Target, a Thermoleophilia nucleotidyl transferase of the AbiEii/AbiGii toxin family: MASEPGFDPLAILRVLAHHTVPYVVVGGFAVAAHKVVRATRDLDLVTDRTWRAAQRLAAALIDLEAEPIGDEAVTWTPEVLARPINVRIATRYGEVHLLNATDGIPSYLAMDRVTVRVENVDVSVASLDAVRAMKRAAGRPKDLIDLAELEVIHGPAK

Starting binder, a nanobody: QVQLQESGGGLVQAGDSLRLSCAASGRTFSLIQAGWFRQAPGKEREFVAGITLSSGSTHYADFVKGRFTISRDNVKNTVYLQMNSLKPEDTAVYYCAATDEFVLYFEPGVFDYWGQGTQVTVSS

Modelled complex:
């Protein structure tokens, strides 16, 4: 138990909310937020890259005791976080992925979103149409399963 | 790679309390969430209570209404269900379940590991 951090994405989202970080949840958590019954092991985010937003994200990552996963030394500064980067992050509450430079994933400004209330936290989540588009572009077997489940619950895409 | 064993079930009177235990063994370090489900004869297995093991955050089905409490002891790799103010309608087989991923909705189908179940019978 003590050798692994576990995973509590709601605890992560509460820290982001406390620091007023502008983000949109994408990926598997976003699918679940659209009422699909599924499991996930990480939290995928697209974040606003303005200087002020980068400052807020930096403070939140420090509070989360965040460490980059990989060989590259990454610092939690506004200079780094304002750049279009992808980074896997280990936090005290589990793994977060920043996806600000991924083909098929819109930027924060271009991302259609909705607010979903989960356990007394307002969570910014990619809209149903945006989730479908991103899953279609990715096209992996798990993405096709997610698309099928979304269709069962919400009907065919418009 | 995870084995779950429930204990603590039995026959009690309405209004009594019982405490169920679920001991985990094997690759317990990978577990993210655990929960209790129940199944009465002729009914589908339904969610009772869940817990996120690292944080201790808890979730309850609406019918619990504060009567049941889920807790964990990470040192003993054990999850508990304290059941107070038991009613005859609480009669069921109670199952412990766990997963090595995170879920928003505690549905039986997303849990990978299950115990054998323990019978709780509440007489009027």
């Amino acid at each position: 138990m003590a050798s692994e951090p576990g995973f509590d994405p709601l605890a992560i989202l509460r820290v982001l909310a406390h620091h007023t970080v502008p983000y949109v949840v994408v990926g598997g958590f976003a699918v679940a937020a659209h009422k699909v019954v599924r499991a996930t092991r990480d939290l995928d985010l697209v974040t606003d890259r303005t200087w002020r937003a980068a400052q807020r994200l930096a403070a939140a990552l420090i509070d989360l005791e965040a460490e980059p996963i990989g060989d590259e030394a990454v610092t939690w500064t506004p200079e780094v976080l304002a750049r279009p980067i992808n980074v896997r992050i280990a936090t005290r509450y589990g793994e977060v992925h920043l996806l600000n430079a991924t083909d098929g994933i819109p930027s924060y400004l271009a991302m259609d979103r909705v607010t979903v209330r989960v356990e007394n936290v307002d969570v910014s989540v990619a809209s149903l149409d945006a989730v479908r588009a991103m899953k279609r572009a990715a096209g992996r077997p798990k993405d096709l399963i997610d698309l099928a489940e979304l269709e069962v619950i919400h009907g065919p895409a418009k | 790679q995870v084995q779950l064993q429930e204990s603590g079930g039995g026959l009690v009177q309405a209004g009594d309390s019982l405490r169920l235990s679920c001991a985990a063994s094997g690759r317990t370090f990978s577990l993210i969430q655990a929960g209790w489900f129940r199944q009465a004869p002729g009914k589908e297995r339904e969610f009772v209570a869940g817990i996120t093991l690292s944080s201790g955050s808890t979730h309850y089905a609406d019918f619990v209404k504060g009567r049941f409490t889920i807790s964990r002891d990470n040192v003993k790799n054990t999850v508990y269900l304290q059941m107070n103010s038991l009613k005859p309608e609480d009669t069921a087989v109670y199952y412990c379940a766990a997963t090595d991923e995170f879920v928003l909705y505690f549905e039986p189908g997303v849990f990978d590991y299950w115990g054998q179940g323990t019978q709780v019978t509440v007489s009027s």

The site comprises the target's Gly6–Leu10 segment, helical residues Phe29, Ala32 and Ala33, a loop spanning Lys35–Arg41, and Val116, Val118 and Glu119. The binder meets it mainly through its three loops, CDR1, CDR2 and CDR3. Numbering is sequential along each chain, and residues are the binder's unless assigned to the target.

All structures and outcomes here are computed predictions, untested by experiment. Each design is made from and compared with the reference, the best design so far, which is initially the starting binder.

## Design 1: Phe29Lys

Phe29 in CDR1 rests against target Glu4. Judged against the reference, the Phe29Lys variant's predicted hold is neither firmer nor looser. Lysine only grazes Glu4 despite their opposite charges, suggesting that this contact matters little. The mutation is not kept.

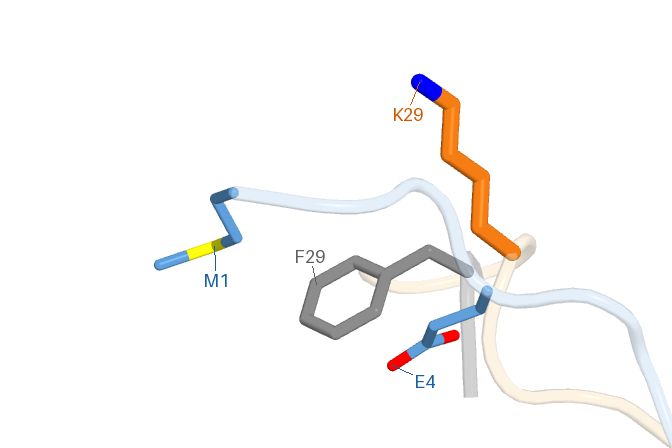
Phe29Lys near target Met1 and Glu4, with the old side chain gray, the new one orange and target residues blue. These views use one predicted model apiece and draw its polar contacts as dashes; the text counts only contacts that most of the models share.

## Design 2: Leu104Tyr

Leu104 in CDR3 packs against target Phe29 and Ala32. Our model suggests that Leu104Tyr greatly hinders recognition. No reliable pose emerges, perhaps because a bulky ring with a polar hydroxyl suits this nonpolar patch poorly. Leucine stays.

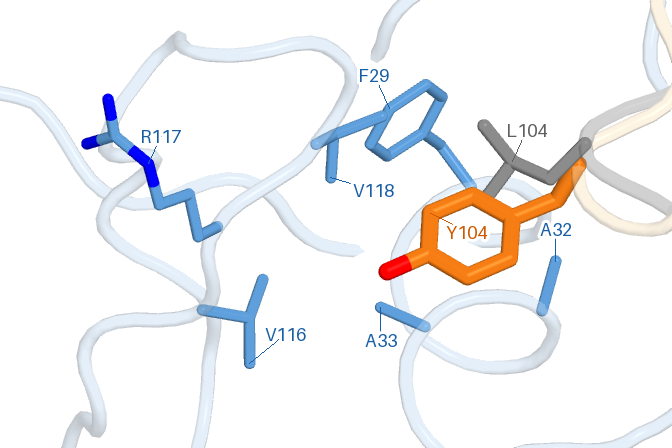
Leu104Tyr with target Phe29, Ala32, Ala33 and Val116–Val118.

## Design 3: Ser30Leu

Ser30 in CDR1 just brushes target Glu4. Ser30Leu is predicted to leave the binder holding about as tightly. Leucine finds no lasting contact, so its added surface apparently goes unused. The reference stands.

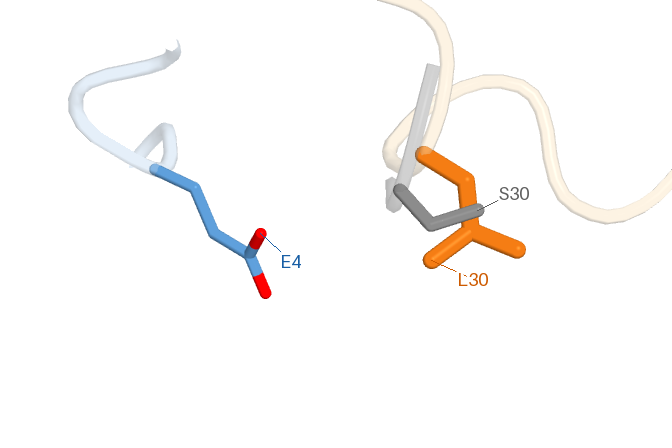
Ser30Leu near target Glu4.

## Design 4: Phe102Ser

Phe102 in CDR3 lies against target Phe7, Pro9 and Leu10, and its backbone hydrogen-bonds to that of target Thr40. The Phe102Ser variant's predicted hold is far looser. Its placement is uncertain, but serine presumably cannot replace the ring's hydrophobic packing. Phenylalanine stays.

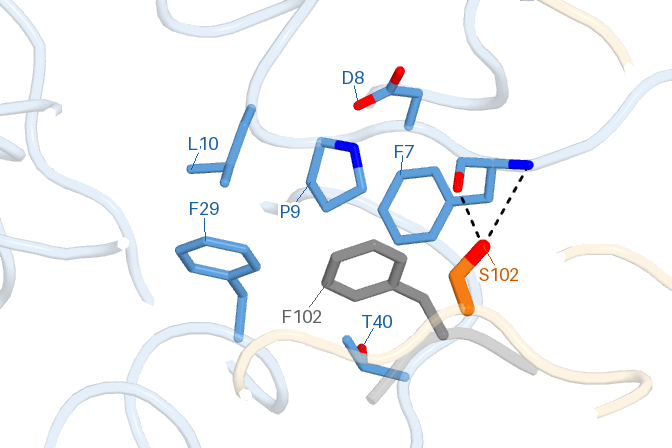
Phe102Ser with target Phe7–Leu10, Phe29 and Thr40.

## Design 5: Phe29Leu/Val103Pro

Phe29 contacts target Glu4, while Val103 in CDR3 sits against target Ala39. Our model suggests that Phe29Leu/Val103Pro severely hinders recognition, and it offers no dependable pose. Proline could distort the backbone beside Phe102, although the two effects cannot be separated. Both mutations are dropped.

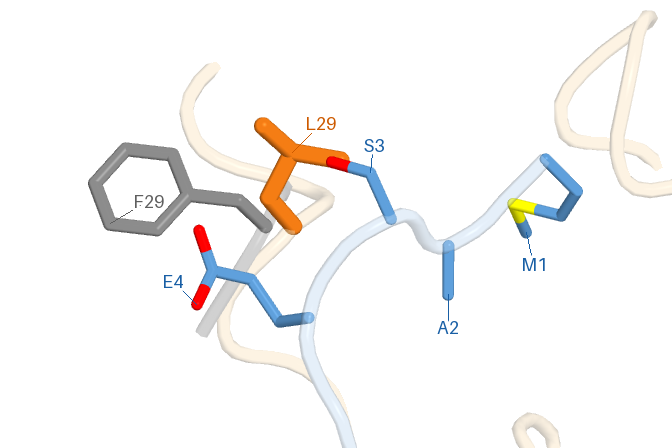
Phe29Leu near target Met1–Glu4.

## Design 6: Ser57Lys/Val103Leu

Ser57 in CDR2 skims target Asp8, and Val103 meets target Ala39. Ser57Lys/Val103Leu is expected to leave the binder holding much less tightly. The complex cannot be placed with confidence. Either longer side chain might crowd the interface, and neither is kept.

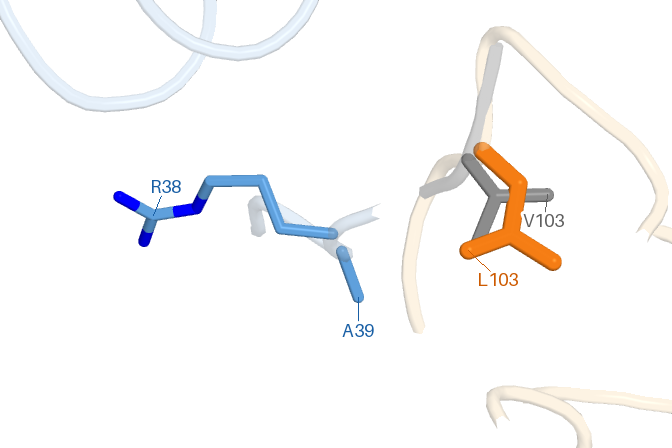
Val103Leu beside target Arg38 and Ala39.

## Design 7: Ser30Thr

Ser30 lies at the fringe of target Glu4. Against the reference, the Ser30Thr variant's modelled hold is essentially unchanged. Threonine grazes target Ser3, and framework Asn77 gains contact with target Met1. As with leucine, position 30 seems too peripheral to matter. Serine stays.

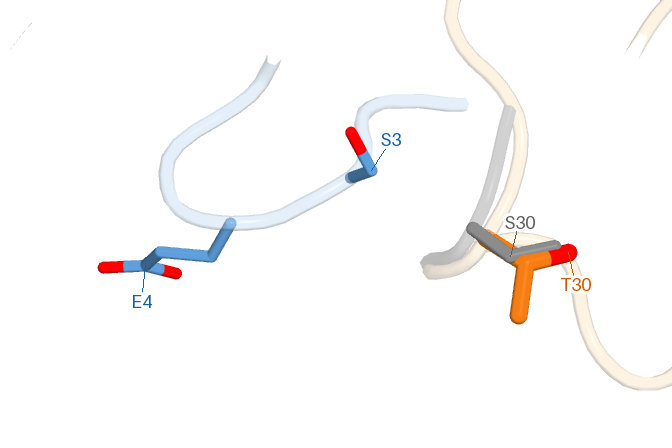
Ser30Thr near target Ser3 and Glu4.

## Design 8: Asp100Trp/Val103Ile

Asp100 in CDR3 makes marginal contact with target Arg41, and Val103 packs against target Ala39. Our model suggests that Asp100Trp/Val103Ile hinders recognition. Tryptophan adds no real contact, while isoleucine only brushes target Arg38 and Ala39. Poorer packing at 103 may contribute, but either mutation could be responsible. Both are dropped.

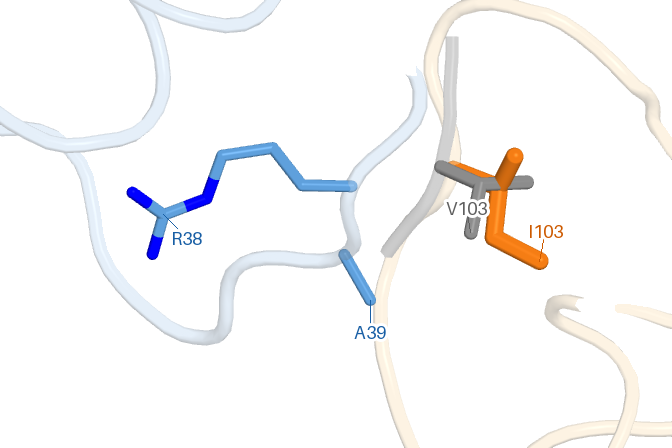
Val103Ile beside target Arg38 and Ala39.

## Design 9: Ser55Asp

Ser55 in CDR2 sits against target Asp8 and hydrogen-bonds to it. Ser55Asp is predicted to leave the binder holding far less tightly. No trustworthy pose results, and repulsion between two neighboring carboxylates is a likely cause. Serine stays.

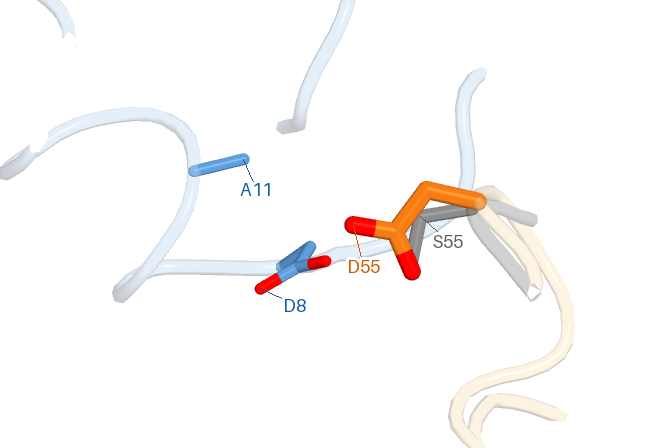
Ser55Asp, laid onto the reference pose, with target Asp8 and Ala11.

## Design 10: Phe102His

Phe102 fills the space beside target Phe7, Pro9 and Leu10. Judged against the reference, the Phe102His variant's computed hold is much looser. The pose is unresolved. Histidine is aromatic but smaller and more polar, which probably suits this hydrophobic cluster badly. It is not kept.

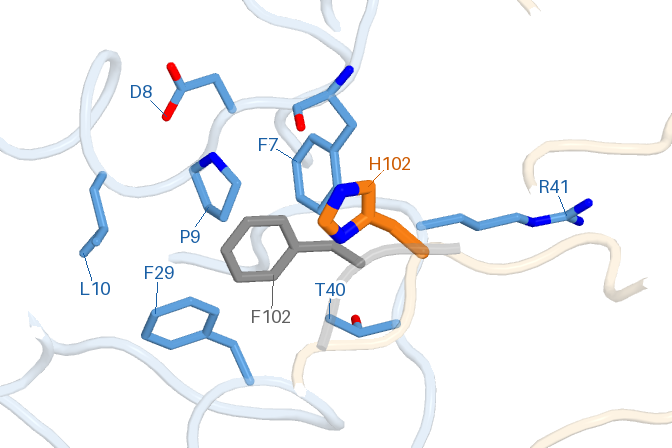
Phe102His with target Phe7–Leu10, Phe29, Thr40 and Arg41.

## Design 11: Phe102Ile

Phe102 combines that packing with its backbone bond to target Thr40. Our model suggests that Phe102Ile strongly hinders recognition, again without a settled pose. Hydrophobicity alone appears insufficient: all three substitutions point to a need for a broad, flat, nonpolar ring. The reference stands.

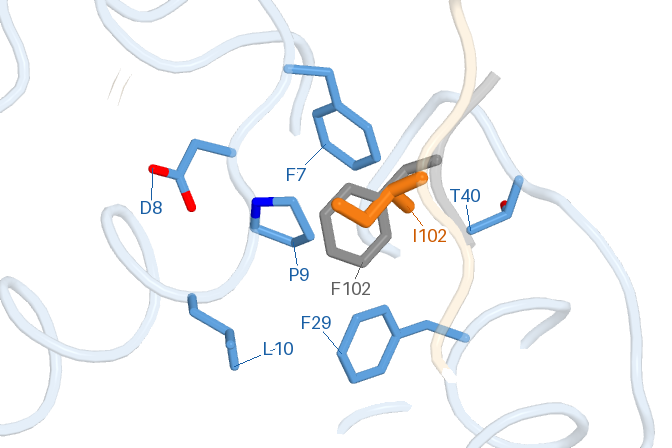
Phe102Ile with target Phe7–Leu10, Phe29 and Thr40.

## Design 12: Leu104Phe

Leu104 nestles against target Phe29 and Ala32. Leu104Phe is expected to leave the binder holding less tightly. The ring additionally reaches target Ala33 and Val118, but the pose shifts. Thr52 and Ser55 lose interactions with target Asp8, while Ile32 and Ser54 gain them and Thr52 hydrogen-bonds to target Glu119. More contact need not mean a better fit: the ring may be too bulky, with tyrosine's hydroxyl compounding the problem. Leucine stays.

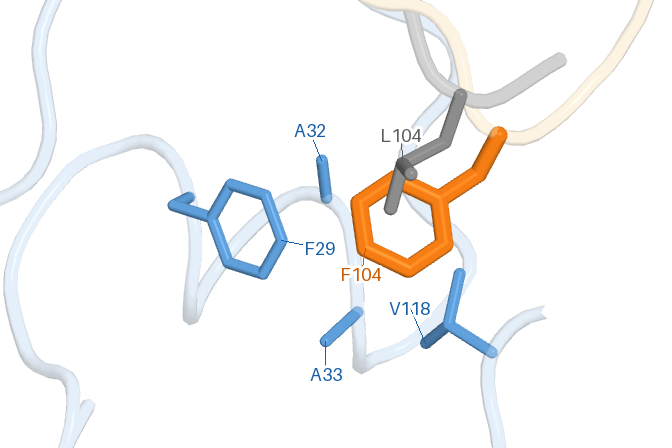
Leu104Phe with target Phe29, Ala32, Ala33 and Val118.

## Design 13: Ser54Thr/Ser55Asn

Ser54 in CDR2 skims target Gly6, Phe7 and Asp8, and Ser55 hydrogen-bonds to that aspartate. The Ser54Thr/Ser55Asn variant's predicted hold is far looser, and its pose is uncertain. This turn may lack room for larger residues, though neither mutation is tested alone. Both are dropped.

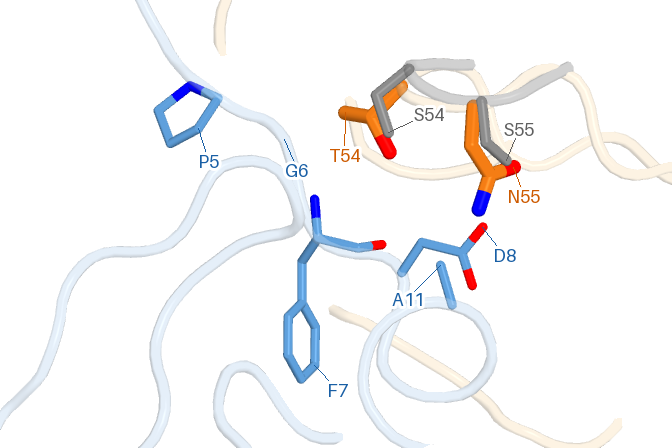
Ser54Thr/Ser55Asn, laid onto the reference pose, with target Pro5–Asp8 and Ala11.

## Design 14: Asp100Leu

Asp100 only grazes target Arg41. Our model suggests that Asp100Leu enhances recognition. Leucine touches the arginine just as lightly, so the contacts do not explain the gain. This design becomes the reference.

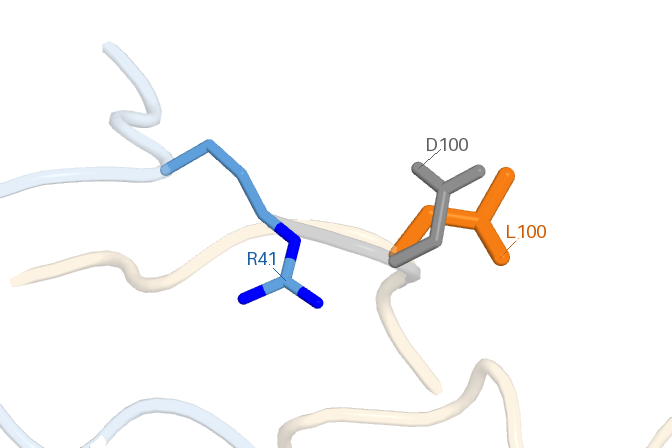
Asp100Leu near target Arg41.

## Design 15: Ser54Thr/Val103Leu

Ser54 brushes target Gly6–Asp8, and Val103 rests on target Ala39. Ser54Thr/Val103Leu is predicted to leave the binder holding much less tightly. Threonine hydrogen-bonds to target Asp8, leucine retains the Ala39 contact, and Phe102 and Leu104 reach target Phe29 and Ala33, respectively. However, Ser55 loses its packing against target Asp8, and Tyr105 against target Val37. These losses may outweigh the gains, but cannot be traced to one mutation. Neither is kept.

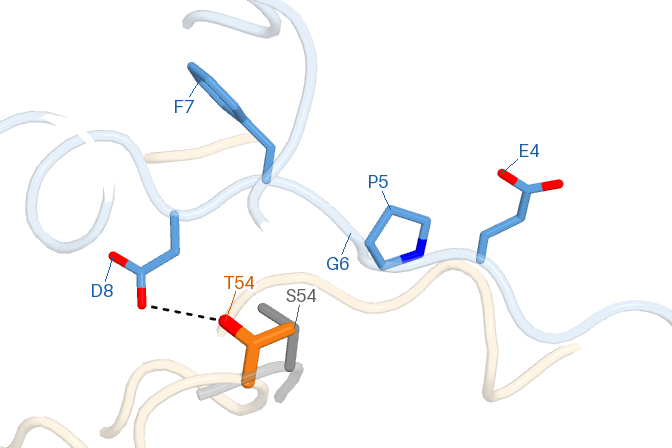
Ser54Thr beside target Glu4–Asp8.

## Design 16: Glu101Gly

Glu101 in CDR3 packs against target Ala39, Thr40 and Arg41. Judged against the reference, the Glu101Gly variant's predicted hold is firmer. Glycine touches these residues only lightly, yet the backbone of Leu100 now hydrogen-bonds to target Arg41. Less bulk or greater flexibility may let the loop settle. This design, carrying Leu100 and Gly101, becomes the reference.

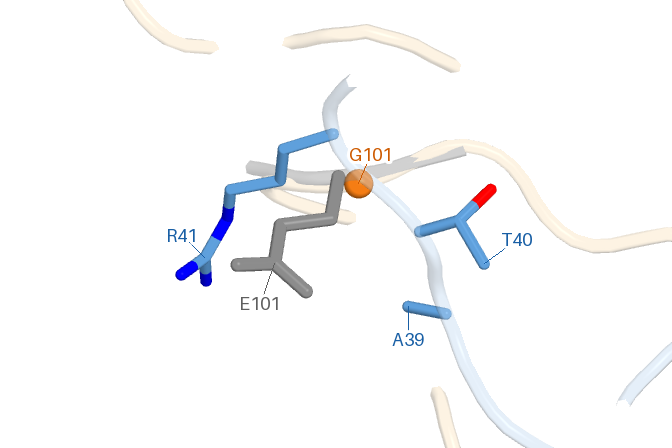
Glu101Gly beside target Ala39, Thr40 and Arg41.

## Design 17: Leu100Asp/Tyr105Leu

Leu100 bonds through its backbone to target Arg41. Tyr105 in CDR3 packs against target Lys35 and Val37 and hydrogen-bonds to the backbone of target Ala32. Our model suggests that Leu100Asp/Tyr105Leu hinders recognition. Aspartate keeps the backbone bond and adds a salt bridge to Arg41, while Leu105 preserves the packing but loses the hydrogen bond. That loss is a plausible but unproven cause. The reference stands.

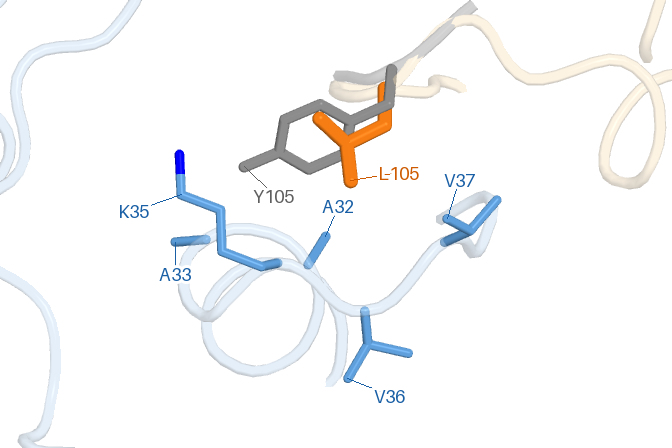
Tyr105Leu with target Ala32, Ala33 and Lys35–Val37.

## Design 18: Gln33Ser/Leu100Asp

Gln33 in CDR1 has no persistent target contact, and Leu100 makes its backbone bond to target Arg41. Gln33Ser/Leu100Asp is predicted to leave the binder holding more tightly. Ser33 also stays clear of the target, while Asp100 trades the backbone bond for a salt bridge.

The pose shifts. Ser54 hydrogen-bonds to the backbone of target Phe7, Ser57 bonds to target Glu119, and Phe102 reaches target Phe29. Thr52 packing and the Ser55 bond to target Asp8 disappear, as does Asn77 packing against target Met1. Serine may give the loops room to rearrange, and Gly101 may help aspartate reach the arginine, but neither new mutation can be credited alone. Both are kept.

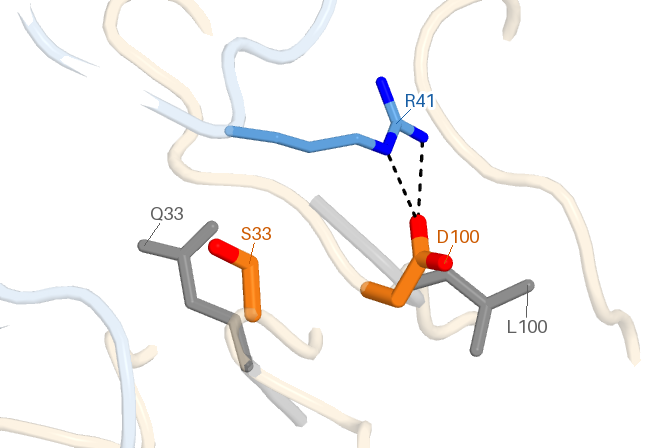
Leu100Asp/Gln33Ser with target Arg41.

## The resulting binder

Design 18 is the best overall, with a confidently modelled interface and much stronger predicted binding than the starting binder. Because position 100 has returned to aspartate, its net mutations are Gln33Ser/Glu101Gly.

Final sequence: QVQLQESGGGLVQAGDSLRLSCAASGRTFSLISAGWFRQAPGKEREFVAGITLSSGSTHYADFVKGRFTISRDNVKNTVYLQMNSLKPEDTAVYYCAATDGFVLYFEPGVFDYWGQGTQVTVSS

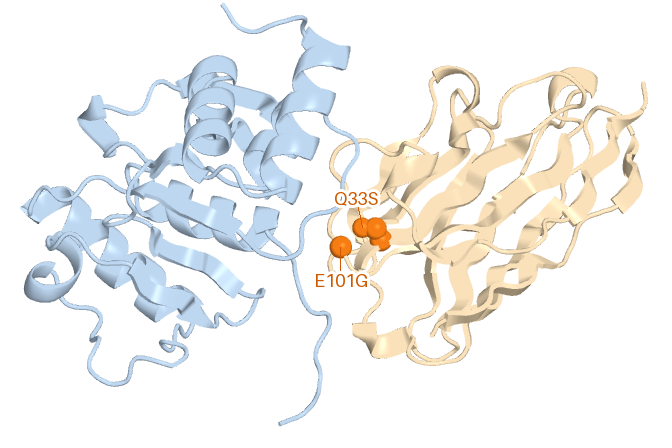
The final complex, with the target pale blue, the binder pale orange and side chains that differ from the start as orange spheres.

The predictions favor a hydrophobic core in CDR3: phenylalanine at 102 against target Phe7, Pro9, Leu10 and Phe29, and leucine at 104 against target Phe29, Ala32, Ala33 and Val118. Glycine is preferred to glutamate at 101. Valine at 103 and tyrosine at 105 are the safer choices, although they were only replaced alongside other mutations.

Around this core, Asp100 and Asp112 pair with target Arg41, though the merit of aspartate at 100 appears to depend on its surroundings, here Ser33 and Gly101. Ile32 covers target Gly6 and Phe7, and Glu107 and Val110 meet target Val37. In CDR2, the predictions favor keeping the small, polar serines, with Ser54 bonding to the target backbone and Ser57 joining His59 at target Glu119. Positions 29 and 30 appear tolerant but offer no gain. The changes to avoid are smaller or polar residues at 102, aromatic rings at 104, and negative charge at 55 beside target Asp8.